Client: Which surface of this bacterial cold-shock protein does the nanobody cover?

Target: MVVGKVKWFNESKGYGFIQQEENERDIFVHYSDIEGDGFRTLNEGDSVEFEPIEGPKGLQAKNVRKV

Starting nanobody: QVQLVESGGGPVEAGGSLRLSCAASGRIDSNYFLAWFRQAPGKEREFLSVLLLKLRFTSIADSVKGRFTMSRDPAKITVYLQMNGLKPEDTAVYYCAAVDLNDVSDFLDPEEYKDWGQGTQVTVSS

Predicted complex (target, then binder):
């Protein structure tokens, strides 16, 4: 698990991007990979933990949760 | 409207390299994905690569990973596709496409892209 900051997220489209402070790589996140109950969404500026995994859209965030 | 103009295509021998350029102009800003697709004769358009202008996000298709690299000019809205180790199966028309990130759910899907260039032909001989 690594930590990053949400740079953009669109609730109606169901995806966004996370930036790790180190290396400044932006990482795709889909709403279905956000852990938690209810409506799974993120806000710009949120700090999150996640597992970066290679997928069809490049590096993707899995098991995303707010910290 | 976004205008996209591809250049840099042409004939090349197998194992060779080409660099394609796509100059973007018109109603385009940092909220746009710019992507490369290709279409071989008799085939559907195939996603190759994409970048998002406002962030440091890029993605490249597994089929060309390691051979193709997408980049951009930091001073203007021009993106490039560097193609190395070209093979006859890379023969296709290569297209640049653009879409606002708020208007797309699947940026791998060519049908979601609103603006397209005319295409540039790449022909790889053996």
């Amino acid at each position: 698990m690594v930590v990053g900051k949400v740079k953009w997220f669109n609730e109606s489209k169901g995806y966004g991007f996370i930036q790790q402070e180190e290396n400044e790589r932006d990482i795709f996140v889909h709403y279905s990979d956000i852990e938690g109950d209810g409506f799974r969404t993120l806000n710009e500026g949120d700090s999150v933990e996640f597992e970066p995994i290679e997928g069809p859209k490049g590096l993707q965030a899995k098991n995303v949760r707010k910290v | 409207q976004v205008q996209l103009v591809e250049s840099g295509g042409g004939p090349v021998e197998a194992g060779g390299s080409l660099r394609l350029s796509c100059a973007a102009s018109g109603r385009i800003d940092s909220n746009y994905f710019l992507a490369w697709f290709r279409q071989a004769p008799g085939k559907e358009r195939e996603f190759l690569s994409v970048l998002l202008l406002k962030l440091r996000f890029t993605s490249i298709a597994d089929s060309v990973k390691g051979r193709f690299t997408m980049s951009r000019d930091p001073a203007k809205i021009t993106v490039y596709l560097q193609m190395n180790g070209l093979k006859p199966e890379d023969t296709a028309v290569y297209y640049c496409a653009a879409v606002d990130l708020n208007d797309v759910s699947d940026f791998l899907d060519p049908e979601e892209y609103k603006d397209w260039g005319q295409g540039t032909q790449v022909t790889v001989s053996s």

Consultant: The target's aromatic strand face, comprising Trp8, Tyr15, Phe17 and Phe28, and the loops around Asp26 and Lys57. Numbering is sequential along each chain. All structures and binding effects here are predicted, not measured.

Client: Binder Phe57 in CDR2 rests on target Phe17, and Asn102 in CDR3 hydrogen-bonds to target Asn10. Does Phe57Ile with Asn102Asp bind more tightly or loosely?

Consultant: More loosely, by prediction, with no reliable placement. Losing the ring or adding charge could be responsible. The starting design remains our template, the best so far.

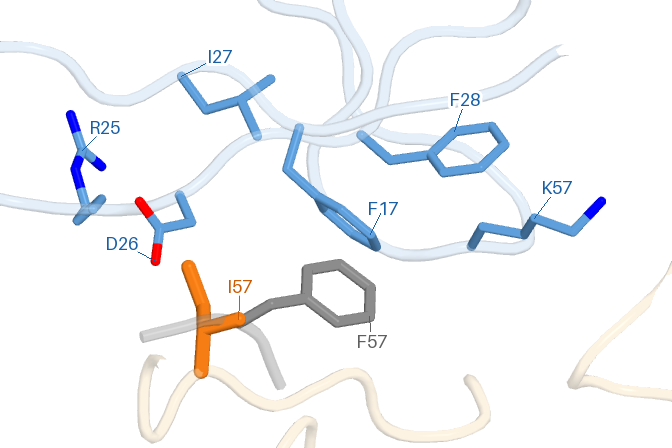
Phe57Ile overlaid on the template pose near target Phe17, with the old side chain gray, the new orange and target residues blue. Dashes in these pictures mark polar contacts in a single prediction; the text follows the consensus of the predictions, so the two can differ.

Client: Binder Leu101 in CDR3 contacts target Trp8, and its backbone bonds to target Tyr15. Does Leu101Ile with Phe57Tyr damage the interface?

Consultant: No, predicted binding improves greatly, making this the template. Tyr57 keeps target Phe17, reaches Asp26 and hydrogen-bonds to the Lys57 backbone. Ile101 keeps its backbone bond and packs against target Trp8, Tyr15 and Phe17. The hydroxyl and the broader hydrophobic contact may both help.

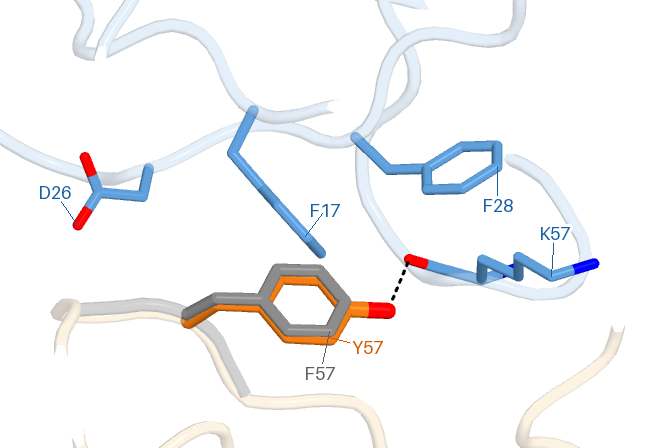
Phe57Tyr beside target Phe17, Asp26 and Lys57.

Client: Binder Ser59 in CDR2 touches target Lys57 and bonds to the Gly58 backbone, while Asp103 in CDR3 grazes target Lys13. Is Ser59Phe with Asp103Asn a weaker or stronger partner?

Consultant: Much weaker, the model suggests, with no dependable pose. A ring may crowd the target loop, though the lost charge could also matter.

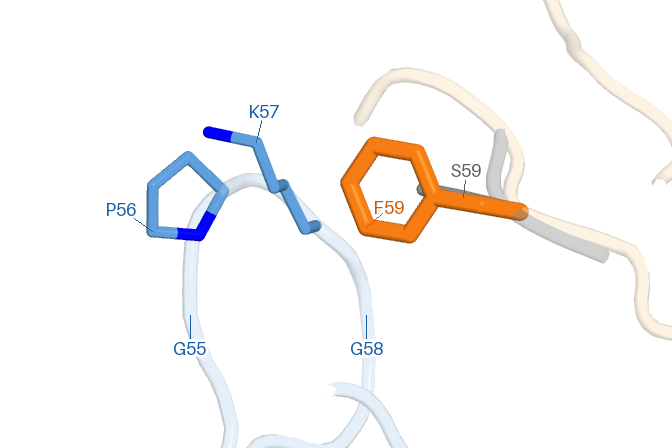
Ser59Phe overlaid on the template pose by target Pro56, Lys57 and Gly58.

Client: In CDR2, Arg56 salt-bridges target Glu24 and bonds through its backbone to Asp26; Thr58 has no steady contact. How does Arg56Lys with Thr58Trp fare?

Consultant: Better in the predictions, so both enter the template. Lys56 loses the salt bridge but lies against target Glu22, Asn23 and Glu24, with backbone bonding to Asp26. Trp58 packs against target Arg25 and bonds to it through its own backbone. Wider coverage of this loop probably helps.

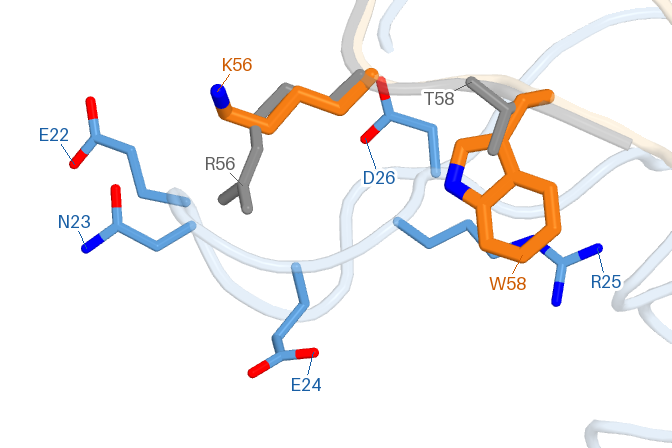
Arg56Lys and Thr58Trp along target Glu22 through Asp26.

Client: Binder Tyr57 now packs against target Phe17 and Lys57, and Leu108 in CDR3 against target Pro56 and Lys57. Is Tyr57Leu with Leu108Ile tighter or looser?

Consultant: Far looser, as computed, and its position is uncertain. Leucine lacks tyrosine's ring and hydroxyl, while isoleucine's earlier branch may fit the target loop poorly.

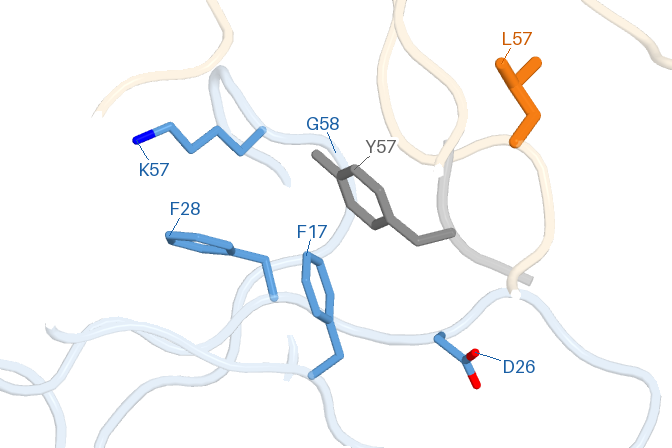
Tyr57Leu overlaid on the template pose near target Phe17 and Lys57.

Client: Binder Phe107 in CDR3 contacts target Tyr15, Phe28 and Lys57. Does Phe107Trp with Tyr57Gln harm binding?

Consultant: Yes, it likely suffers badly, and no trustworthy pose emerges. Glutamine can hydrogen-bond but offers no aromatic face, and tryptophan may be too large.

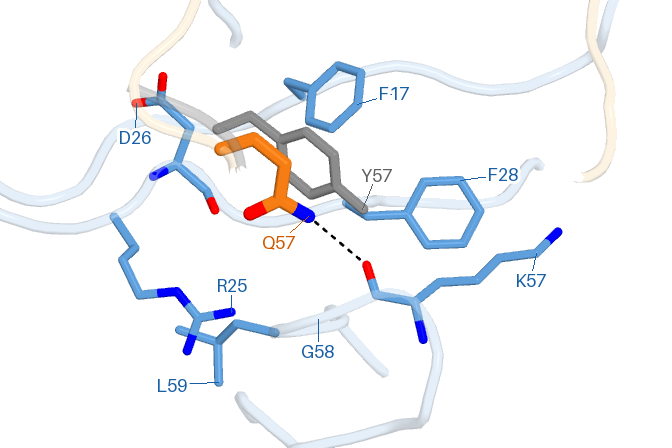
Tyr57Gln near target Phe17, Phe28 and Lys57.

Client: Binder Leu52 in CDR2 touches target Phe17. Is Leu52Ile with Leu108Met, at the target Pro56 contact, weaker or stronger?

Consultant: Much weaker, by prediction, without a convincing placement. Both substitutions stay hydrophobic, so shape probably matters at one or both sites.

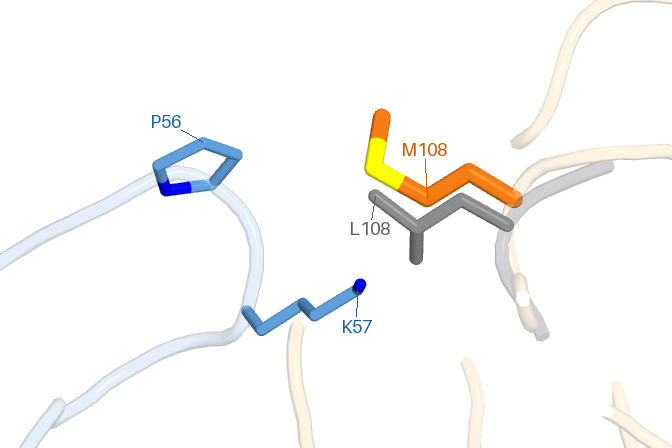
Leu108Met overlaid on the template pose beside target Pro56 and Lys57.

Client: Binder Leu55 in CDR2 lies against target Lys7 and Phe17. How does Leu55Tyr with Tyr57Val compare?

Consultant: It is predicted to fare far worse, with no settled pose. Valine probably leaves a gap beside target Phe17 that a ring at binder position 55 cannot make up for.

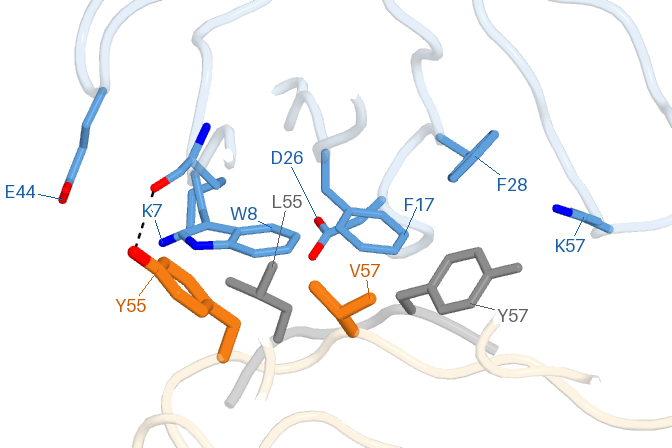
Leu55Tyr and Tyr57Val near target Lys7, Phe17 and Lys57.

Client: Is Tyr57Met with Asn102Ser, shortening the partner of target Asn10, tighter or looser?

Consultant: Far looser in the model. Met57 retains only target Phe17, and Ser102 just brushes target Asn10 and Lys13. Binder Leu55 gains target Asp26, but framework Lys65 loses its salt bridge to target Glu54, and binder Phe107 leaves target Tyr15. Losing both substituted residues' hydrogen bonds may unsettle the interface.

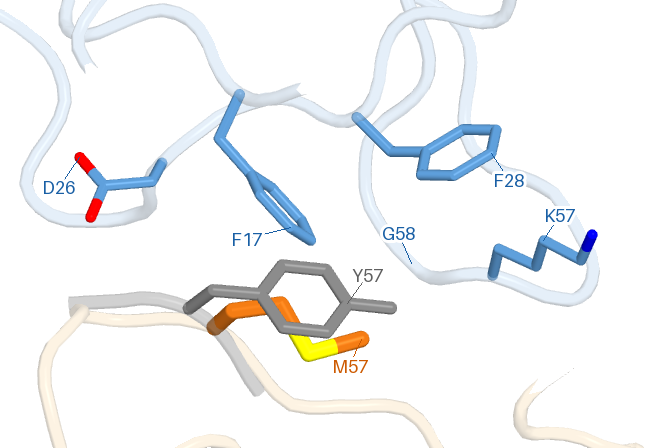
Tyr57Met near target Phe17 and Lys57.

Client: Binder Ser59 now bonds to the backbone of target Pro56 and Gly58, while Ser105 in CDR3 grazes target Lys13 and Tyr15. Does Ser59Ala with Ser105Phe damage the interface?

Consultant: No, it likely benefits binding, and becomes the template. Ala59 gives up those bonds but still touches target Lys57. Phe105 packs against target Lys13, plausibly using the lysine's hydrocarbon stem. Neither substitution can be credited alone.

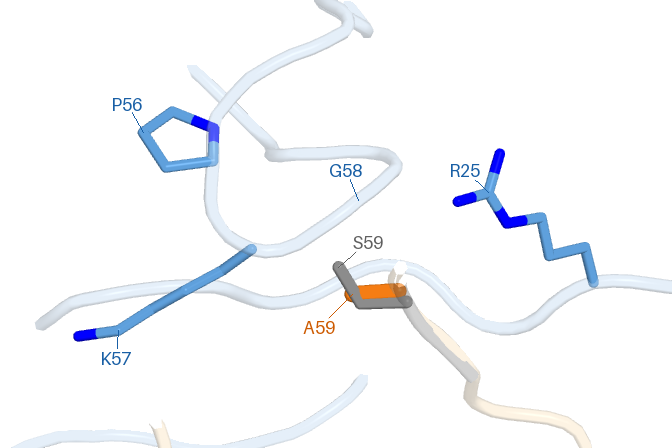
Ser59Ala beside target Pro56, Lys57 and Gly58.

Client: Binder Asp106 in CDR3 salt-bridges target Lys57. Is Asp106Asn with Leu52Ile, at the target Phe17 contact, weaker or stronger?

Consultant: Much weaker, the predictions say. Ile52 still meets target Phe17, but Asn106 hardly reaches target Lys57. Binder Leu55 gains target Asp26, while binder Lys65, Phe107 and Leu108 lose target Glu54, Phe17 and Pro56, respectively. The missing charge is a plausible cause, although Leu52Ile appears in both this and an earlier poor variant.

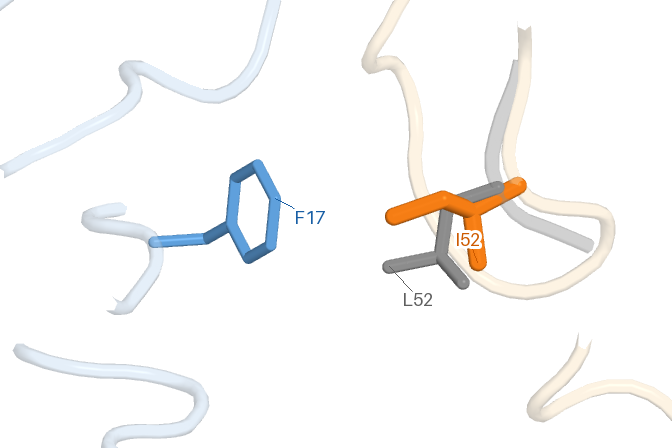
Leu52Ile beside target Phe17.

Client: Binder Asp100 in CDR3 has no lasting contact. How does Asp100Asn fare with Asn102Tyr, which replaces the partner of target Asn10?

Consultant: About equally, as modelled, so the template stays. Asn100 makes no steady contact either. Tyr102 loses target Asn10, but packs against and hydrogen-bonds to target Trp8, and its backbone bonds to target Lys13. The exchange seems to balance out.

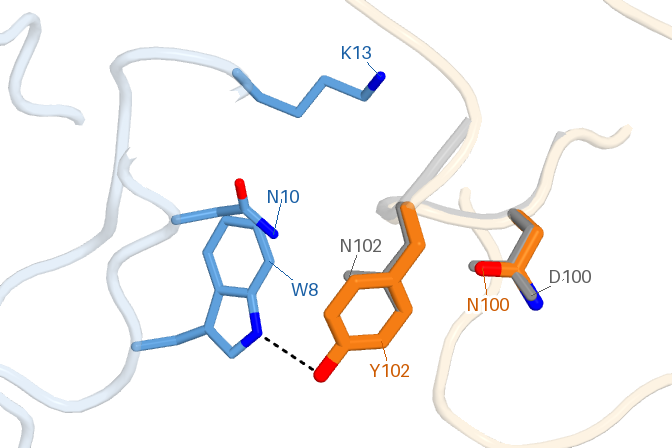
Asn102Tyr and Asp100Asn, with target Trp8, Asn10 and Lys13.

Client: Binder Asp29 in CDR1 also lacks a steady partner. Is Asp29Asn with Asn102Tyr tighter or looser?

Consultant: Neither; predicted affinity roughly matches the template. Tyr102 repeats its contacts, and Asn29 gains none, so that charge probably matters little.

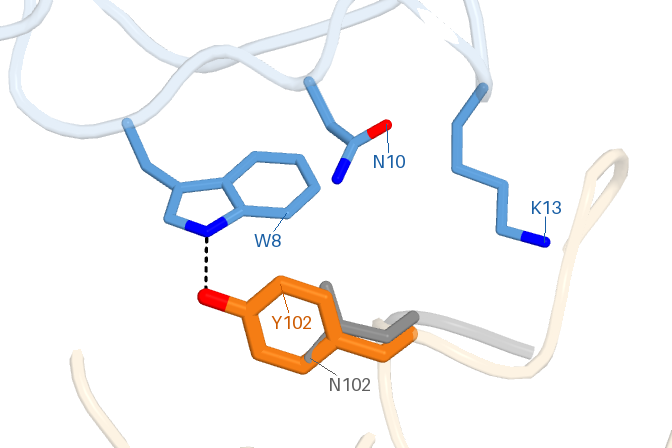
Asn102Tyr near target Trp8, Asn10 and Lys13.

Client: The backbone of Val104 in CDR3 bonds to target Tyr15. Does Val104Thr with Leu52Met, next to target Phe17, hurt?

Consultant: Yes, binding likely suffers. Thr104 keeps the bond and binder Phe33 gains target Tyr15, but Met52 loses target Phe17. That lost packing may explain it, though threonine's polarity could contribute.

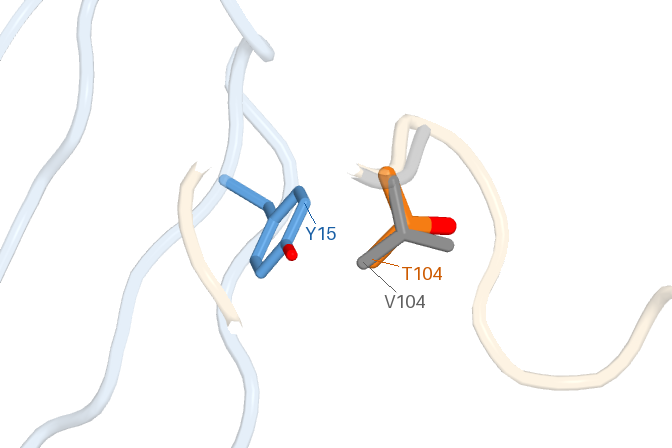
Val104Thr beside target Tyr15.

Client: Binder Asn31 in CDR1 makes no consistent contact. Is Asn31Asp with Asn102Tyr weaker or stronger?

Consultant: Apparently neither, by prediction. Tyr102 again meets target Trp8 and Lys13, while Asp31 finds no partner for its charge.

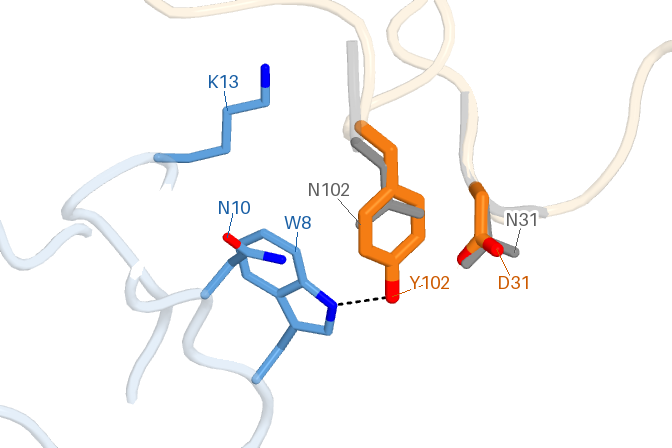
Asn102Tyr and Asn31Asp, with target Trp8, Asn10 and Lys13.

Client: Binder Glu111 in CDR3 has no regular partner. How does Glu111Arg with Asn102Tyr fare?

Consultant: About equally in the model. Arg111 stays unengaged and Tyr102 behaves as before, suggesting that even reversing this charge matters little.

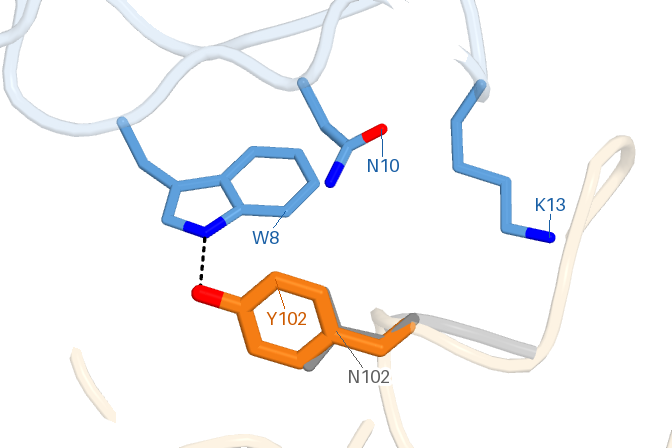
Asn102Tyr with target Trp8, Asn10 and Lys13.

Client: Which design is best overall?

Consultant: The template carrying Arg56Lys, Phe57Tyr, Thr58Trp, Ser59Ala, Leu101Ile and Ser105Phe. It is predicted to bind far better than the start, with a confidently modelled interface.

Final nanobody: QVQLVESGGGPVEAGGSLRLSCAASGRIDSNYFLAWFRQAPGKEREFLSVLLLKLKYWAIADSVKGRFTMSRDPAKITVYLQMNGLKPEDTAVYYCAAVDINDVFDFLDPEEYKDWGQGTQVTVSS

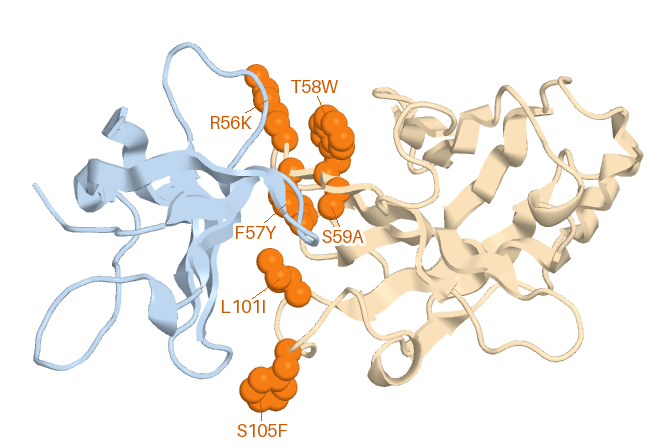
The final complex, with the target pale blue, the binder pale orange and changed side chains as orange spheres.

Client: What does this target want from a binder?

Consultant: The predictions favor hydrophobic cover for its aromatic face, from binder Phe33, Leu52, Leu55, Tyr57, Ile101 and Phe107. Tyr57 combines a ring for target Phe17 with a hydroxyl for the Lys57 backbone. Around target Lys57, they favor acidic Asp106, Leu108 and a small residue at binder position 59. At the edges, binder Lys56 and Trp58 cover the target's Glu24 loop, Phe105 meets target Lys13, and Lys65 pairs with target Glu54. Binder position 102 accepts asparagine or tyrosine.

The predictions discourage nonaromatic residues at binder position 57, bulk at 59, neutralizing Asp106, and replacing Leu52, Phe107 or Leu108. Changing charges away from the interface brings no evident gain. Because substitutions came in pairs, each single-position preference remains an inference.